# Designing a minibinder for YuzD

The target is YuzD, a putative disulfide oxidoreductase from Bacillus subtilis.

Target sequence: MMKPVMLSVYGAENVCASCVNMPTAKDTYEWLEAALKRKYPNQPFEMQYIDIHEPPDNEHAKELAEKIRNDEYFYPLVLVEDKIVGEGNPKLKDVYEEMEKHGYTENR

Starting binder: QLFIYFKNKPEEKRDLIMFTDEDGNMMSLSIKDGKIILFGKGKSIEVSGKLTSVEKLEGSQHVELVDPEAYEELKDFIEKALELFKNQ

Here is the predicted structure of the unmutated complex.
């Protein structure tokens, strides 16, 4: 019996005029949740959305949110556990590959 | 079967449709004021046409699971839109 992995999506509200037709970080979060539930319907996982301006009270999330605010990474930033699998909107293939390293298998 | 995620965004008066291309890149269609914009891989194009079956969709949903008619219309539209995107 494996522990559910945690996926994290770091983001903020779009304030860029050229971003008006783009998905937001929350859109990416919902899309990933939907895709993963469809791919691994019998294997639970956890997800969190982290606002880079109001990160949770843990050092890793605070440090990473600060790096994003300082333009060291682009958002949405997507992690499986502590590994970045997407800087910007991810490829589902890369997310699936990392999930499978953690023991997830596609439902037949 | 194509994974198609629909999200109504009433505060922005638009609909968002999210899917993937053949290589697994995230792509989206934004529908606002009769304009349809395909975005992905850092660029966008306007795509002509109409998507009538999606007008009655609400909230957030997996189109392929809940509305076969909308799924077939979107699938056909997406295939044409991605072909245009390749030729840009």
């Amino acid at each position: 019996m494996m522990k559910p992995v945690m996926l994290s999506v770091y983001g903020a509200e779009n304030v860029c005029a050229s971003c008006v037709n783009m998905p937001t970080a929350k859109d990416t979060y919902e899309w990933l949740e939907a895709a993963l539930k469809r791919k691994y319907p019998n294997q639970p996982f956890e997800m969190q959305y982290i606002d880079i301006h109001e990160p949770p009270d843990n050092e890793h999330a605070k440090e990473l949110a600060e790096k994003i605010r300082n333009d060291e990474y682009f958002y949405p930033l997507v992690l499986v556990e502590d590994k970045i699998v997407g800087e910007g909107n991810p490829k589902l293939k890369d997310v699936y590959e990392e999930m499978e390293k953690h023991g997830y298998t596609e439902n037949r | 079967q194509l994974f198609i995620y629909f999200k109504n965004k009433p505060e922005e008066k638009r609909d968002l449709i999210m899917f993937t291309d053949e290589d697994g890149n995230m792509m989206s269609l934004s529908i606002k004021d009769g304009k349809i914009i395909l975005f992905g891989k850092g660029k966008s194009i306007e795509v002509s046409g109409k998507l009538t079956s999606v007008e009655k969709l609400e909230g957030s949903q997996h189109v392929e699971l809940v509305d076969p008619e909308a799924y077939e219309e979107l699938k056909d539209f997406i295939e044409k839109a991605l072909e245009l995107f390749k030729n840009q």

Every structure and effect on binding below comes from computation, not experiment.

## The surface around target W31 and R38

Binder M18 rests against target P23, D27 and W31. Is the M18->L variant better, worse or a tie?

It is a predicted tie, so the starting design remains the reference. Leucine touches the same three residues, suggesting that either hydrophobic side chain suits this strand position.

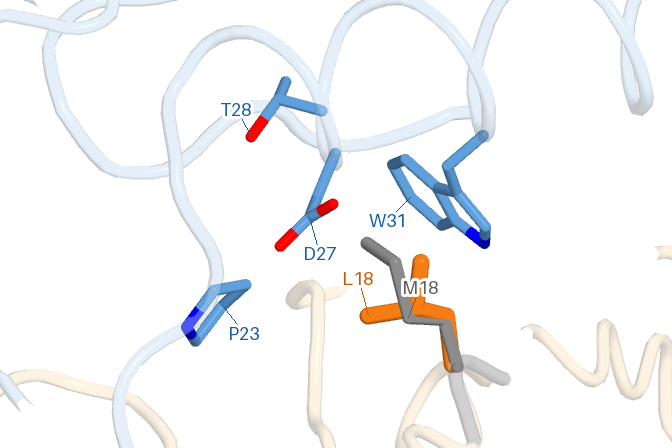
M18->L beside target P23, D27, T28 and W31, with the old side chain gray, the new one orange and target residues blue. In every panel, a dashed line is a polar contact in that particular model; only those that persist from model to model count as bonds in the text.

Binder F3, in a loop, touches target W31, A34, A35 and R38. On the strands, L16 meets target P23 and D27, and M26 meets target P23, W31 and N89. Does F3->D/L16->I/M26->Y make the binder stick better?

No, predicted binding is slightly worse. D3 forms a salt bridge with target R38 but gives up the ring's other contacts, I16 keeps only target P23, and Y26 hydrogen-bonds to target T28. The new polar bonds may partly offset the lost packing.

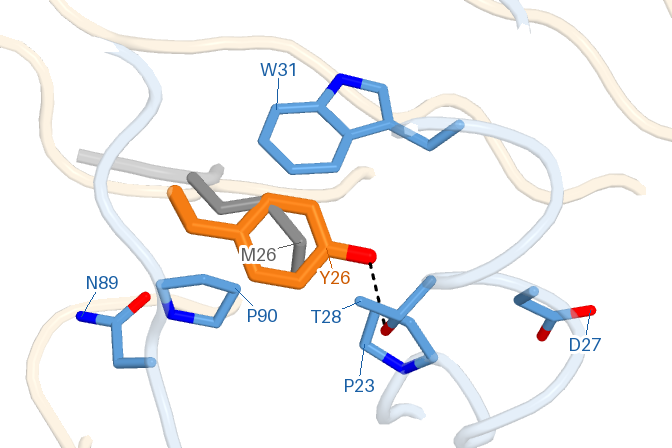
M26->Y among target P23, T28, W31 and N89.

Binder H62 lies on a strand against target A34. Is H62->M expected to increase affinity?

Yes, an increase is expected, and this variant becomes the reference. Methionine keeps target A34 and also reaches R38, probably because its flexible, nonpolar chain can lie along the arginine's carbon stem.

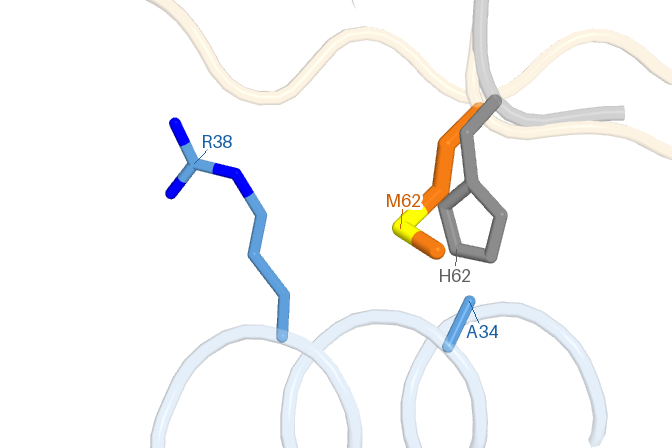
H62->M beside target A34 and R38.

## The target loop from V20 to P23

Binder S30, on a strand, touches and hydrogen-bonds to target N21. Does S30->Q come out better, worse or tied?

Worse, by prediction. Glutamine bonds to target N21 and the backbone of V20, but the backbone bonds from binder Q1 to target R38 and from binder G24 to target L92 disappear. The longer side chain may nudge the binder out of position.

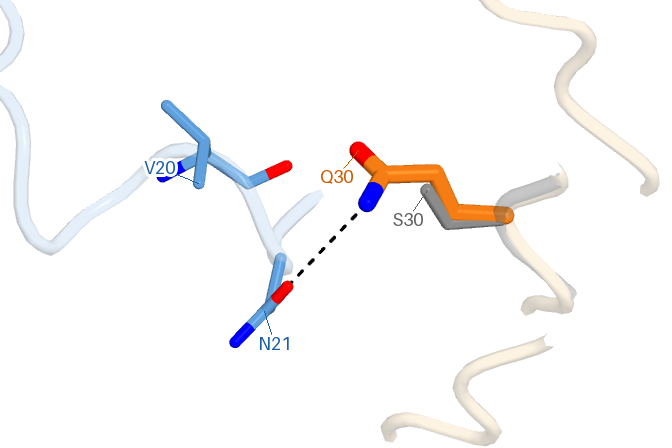
S30->Q beside target V20 and N21.

Binder I37, on the next strand, also leans on target N21. Would you expect I37->N to tighten binding?

No, modelled binding stays roughly where it was, and the reference keeps isoleucine. Asparagine still touches target N21, a polar partner that apparently does not need a hydrophobic neighbor.

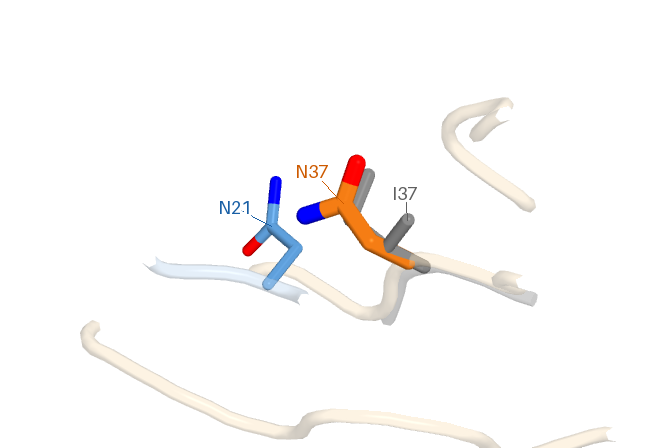
I37->N beside target N21.

Binder S30 bonds to target N21, F39 covers target M22 and P23, and loop residue E64 forms a salt bridge with target R38. Should S30->Y/F39->V/E64->L raise affinity?

No, a large decrease is expected. Y30 spreads over target N21, M22 and P23, V39 touches target N21 and M22, and L64 loses the salt bridge. Crowding at the loop and lost charge pairing are both plausible causes.

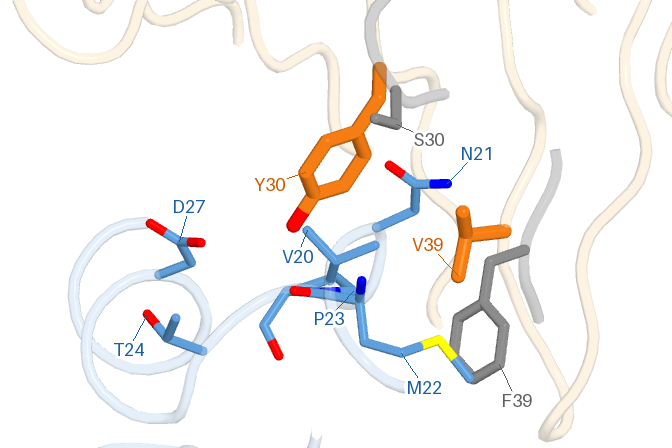
S30->Y/F39->V around target N21, M22 and P23.

Binder L16 sits against target P23 and D27. How would you tag L16->F: better, worse or tie?

The prediction is a tie, so leucine stays. The ring contacts target N21 and M22 instead, perhaps trading one patch for another of similar worth.

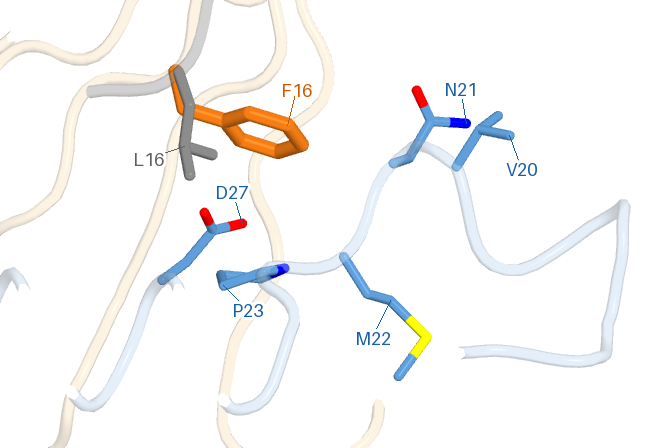
L16->F near target N21, M22, P23 and D27.

## The helix face at target E30

Binder Y5, on the first strand, hydrogen-bonds to target E30 and lies across E30, W31 and A34. Binder D23, in a loop, only grazes target K91 and K93. Does Y5->H/D23->E improve the binder's hold?

No, computed binding is worse. H5 loses the hydrogen bond and the contact with target A34, while nearby binder F3 slips off target W31 and A34. Binder E23 stays peripheral, so the smaller ring is the likelier cause, though neither mutation is tested alone.

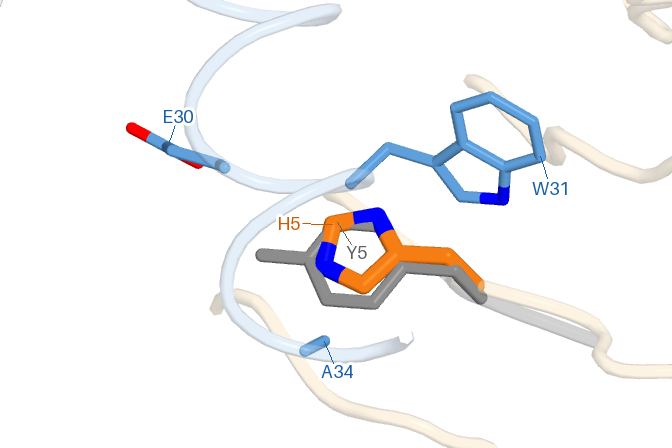
Y5->H against target E30, W31 and A34.

Binder S60 just brushes target E30, the hydrogen-bond partner of binder Y5. Is higher affinity expected from Y5->F/S60->D?

No real change is expected, and neither mutation is kept. F5 preserves the packing on target E30, W31 and A34 without the hydrogen bond, while D60 puts a like charge near target E30. This suggests that the ring matters more than its hydroxyl.

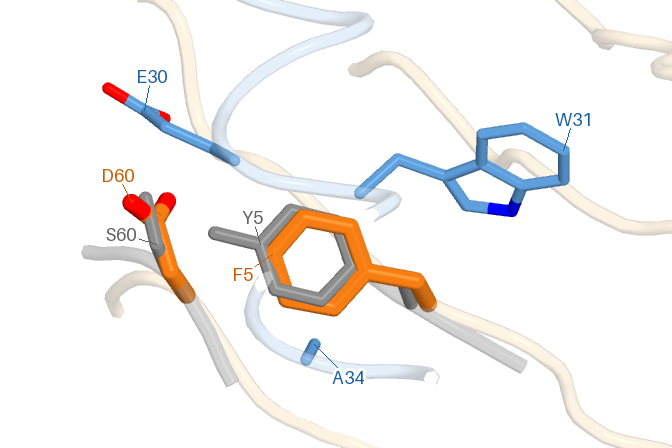
Y5->F/S60->D beside target E30, W31 and A34.

## Between target P23 and W31

Binder F39 covers target M22 and P23, while loop residue V66 has no lasting target contact. Is F39->S/V66->D better, worse or a tie?

It is predicted to be slightly better and becomes the reference. S39 hardly reaches target N21 and M22, and D66 makes no lasting contact either. The contacts do not explain this small gain.

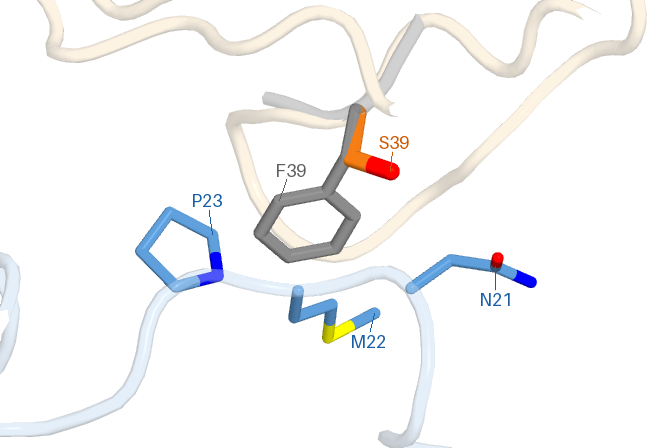
F39->S near target N21, M22 and P23.

In this reference, binder F3 touches target A34, A35 and R38, M18 touches target P23, D27 and W31, and S28 touches target P23. Does F3->V/M18->W/S28->N help the binder stick?

No, predicted binding is far worse. V3 merely skims target R38. W18 and N28 keep their positions' partners, but binder L16 and M26 both lose target P23. Removing one ring and wedging a larger one among close neighbors may both contribute.

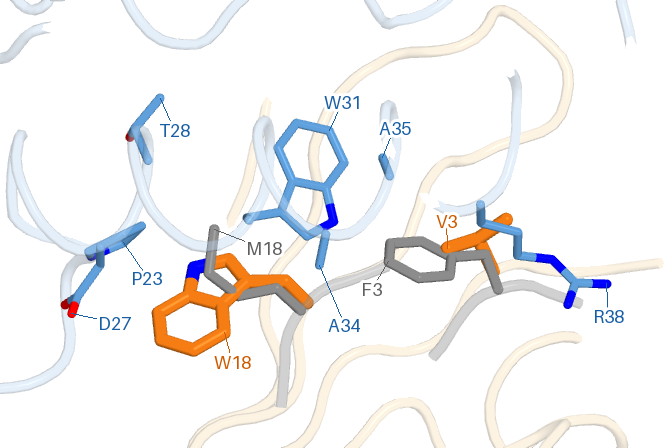
M18->W/F3->V along target P23, D27, W31, A34 and R38.

Binder M26 spans target P23, W31 and N89. Is M26->T likely to increase affinity?

No, a decrease is expected. Threonine keeps target W31 and N89 and bonds to the backbone of P90, but loses P23. A short, branched side chain probably cannot fill the space as methionine does.

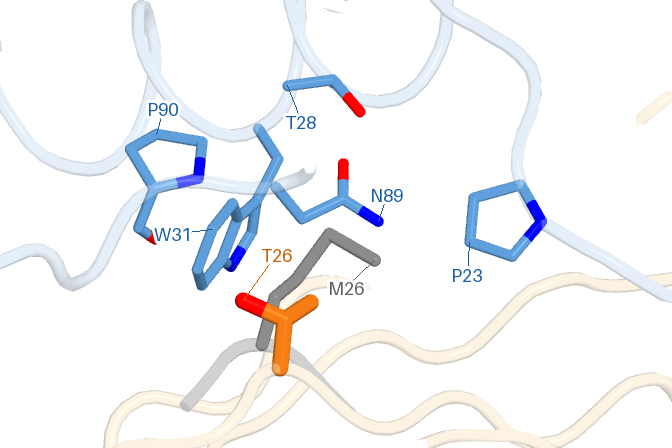
M26->T among target P23, W31, N89 and P90.

## The edges at target R38, N21 and N89

Binder Q1 now only grazes target R38, M62 rests on target E30, and E64 lies against target R38 in a salt bridge. Which tag fits Q1->E/M62->V/E64->D: better, worse or tie?

Better, by prediction, and all three mutations enter the reference. E1 takes over the salt bridge, V62 scarcely meets target A34, and D64 has no lasting contact. Binder M26 exchanges target P23 for T28, P90 and a backbone bond to N89. Moving the charge pair may let the binder settle more favorably, but no single mutation can be credited.

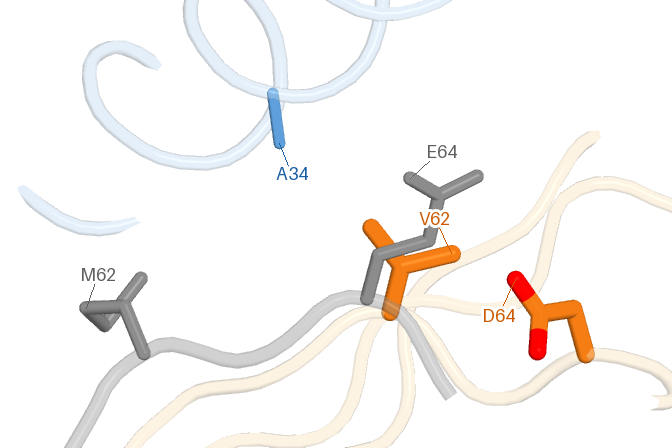
E64->D/M62->V near target A34, with the old binder laid onto the new pose.

Binder S30 still touches and hydrogen-bonds to target N21. In your view, does S30->T strengthen binding?

No, it weakens modelled binding. Threonine bonds to the backbone of target N21 but no longer nestles against that residue. Even one extra methyl group may be awkward here, consistent with the losses in the glutamine and tyrosine variants.

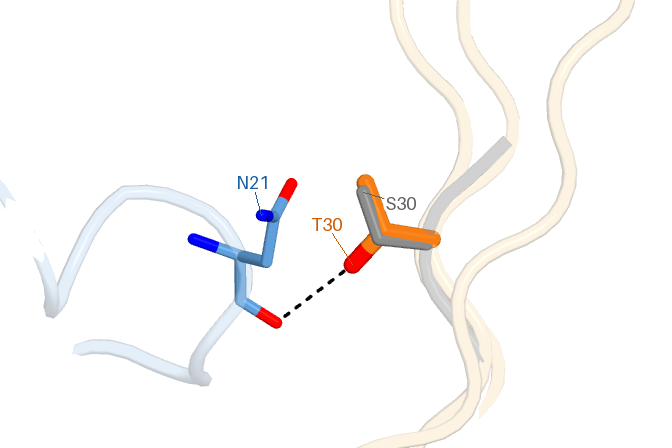
S30->T beside target N21.

Binder E1 pairs with target R38, and F3 covers target W31, A34, A35 and R38. Is E1->V/F3->D expected to raise affinity?

No, a large drop is expected. D3 supplies a salt bridge to target R38 as V1 gives one up, but nothing replaces the ring. The earlier variant containing F3->D loses much less, perhaps because it adds a salt bridge without sacrificing another.

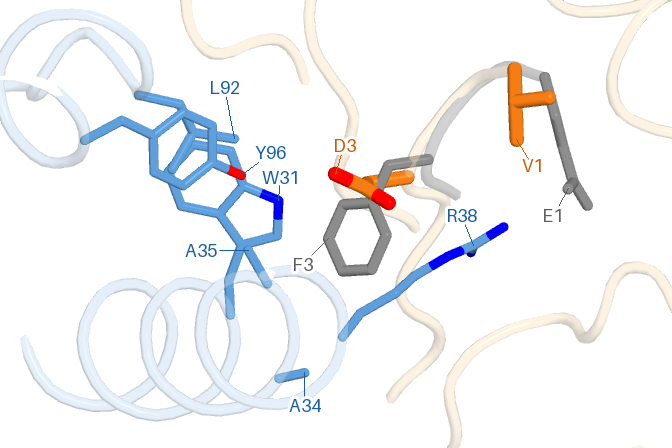
F3->D/E1->V near target W31, A34, A35 and R38.

Binder K41, in a loop, lightly brushes target N89, and L84, in a binder helix, has no lasting target contact. Does K41->N/L84->V rate as better, worse or tied?

It is a computed tie, and the reference stands. Neither new residue holds on to the target, which probably explains the indifference.

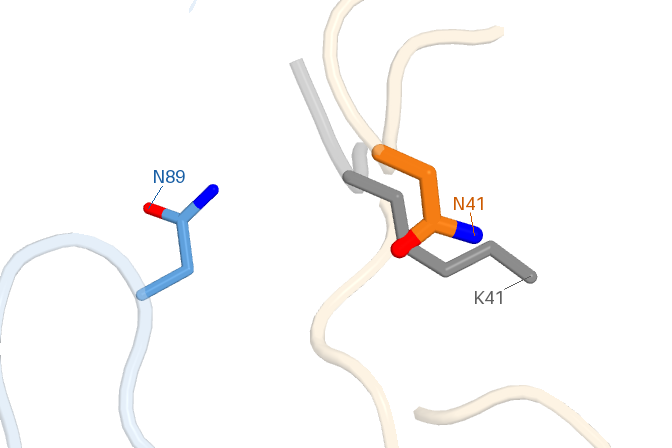
K41->N near target N89.

Binder F3 lays its ring over target W31, A34, A35 and R38. Does F3->Y make the binder stick better?

No, predicted binding stays about level, and phenylalanine remains. Tyrosine keeps those contacts, reaches target L92 and bonds to the backbone of target W31 and A35. The cost of removing water from its hydroxyl, or the loss of binder M26's contacts with target T28 and P90, may cancel the gain.

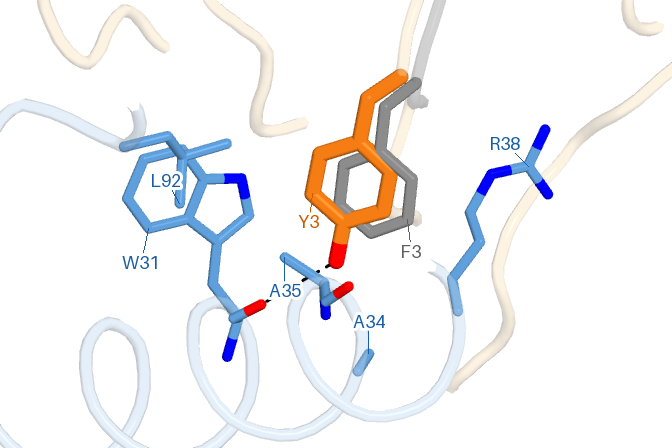
F3->Y against target W31, A34, A35, R38 and L92.

## The whole interface

The best design carries Q1->E/F39->S/H62->V/E64->D/V66->D and is predicted to bind far better than the start, with a confidently modelled interface.

Final binder: ELFIYFKNKPEEKRDLIMFTDEDGNMMSLSIKDGKIILSGKGKSIEVSGKLTSVEKLEGSQVVDLDDPEAYEELKDFIEKALELFKNQ

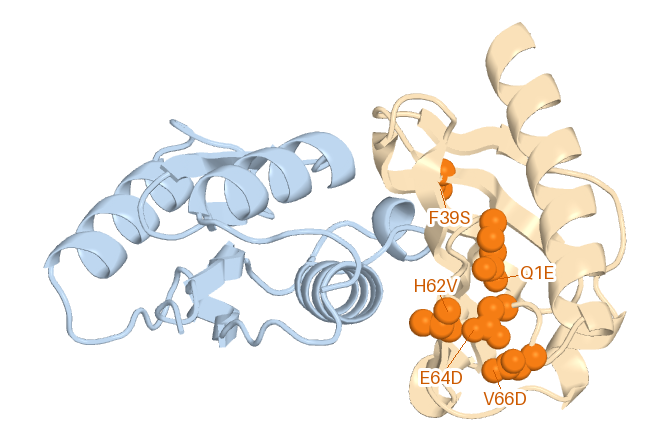
The final complex, with the target pale blue, the binder pale orange and side chains that differ from the start as orange spheres.

The predictions favor a binder that covers the target helix around W31 and A34 with aromatic rings at positions 3 and 5, where phenylalanine and tyrosine both serve. Beside them, they favor hydrophobic side chains: leucine or phenylalanine at binder position 16, methionine or leucine at 18, and the long reach of methionine at 26.

Around this core, the favored design pairs opposite charges, with binder E1 against target R38, K7 against target D27 and E30, and K9 against target D27. At target N21, serine does best of the residues tried at binder position 30, while positions 37 and 39 tolerate polar replacements.

The predictions argue against removing the ring at binder position 3, enlarging 30 or shortening 26. Histidine at 5 and tryptophan at 18 are also suspect, though each appears only alongside other mutations. On this surface, an added hydrogen bond or salt bridge seldom seems to repay lost packing in the core.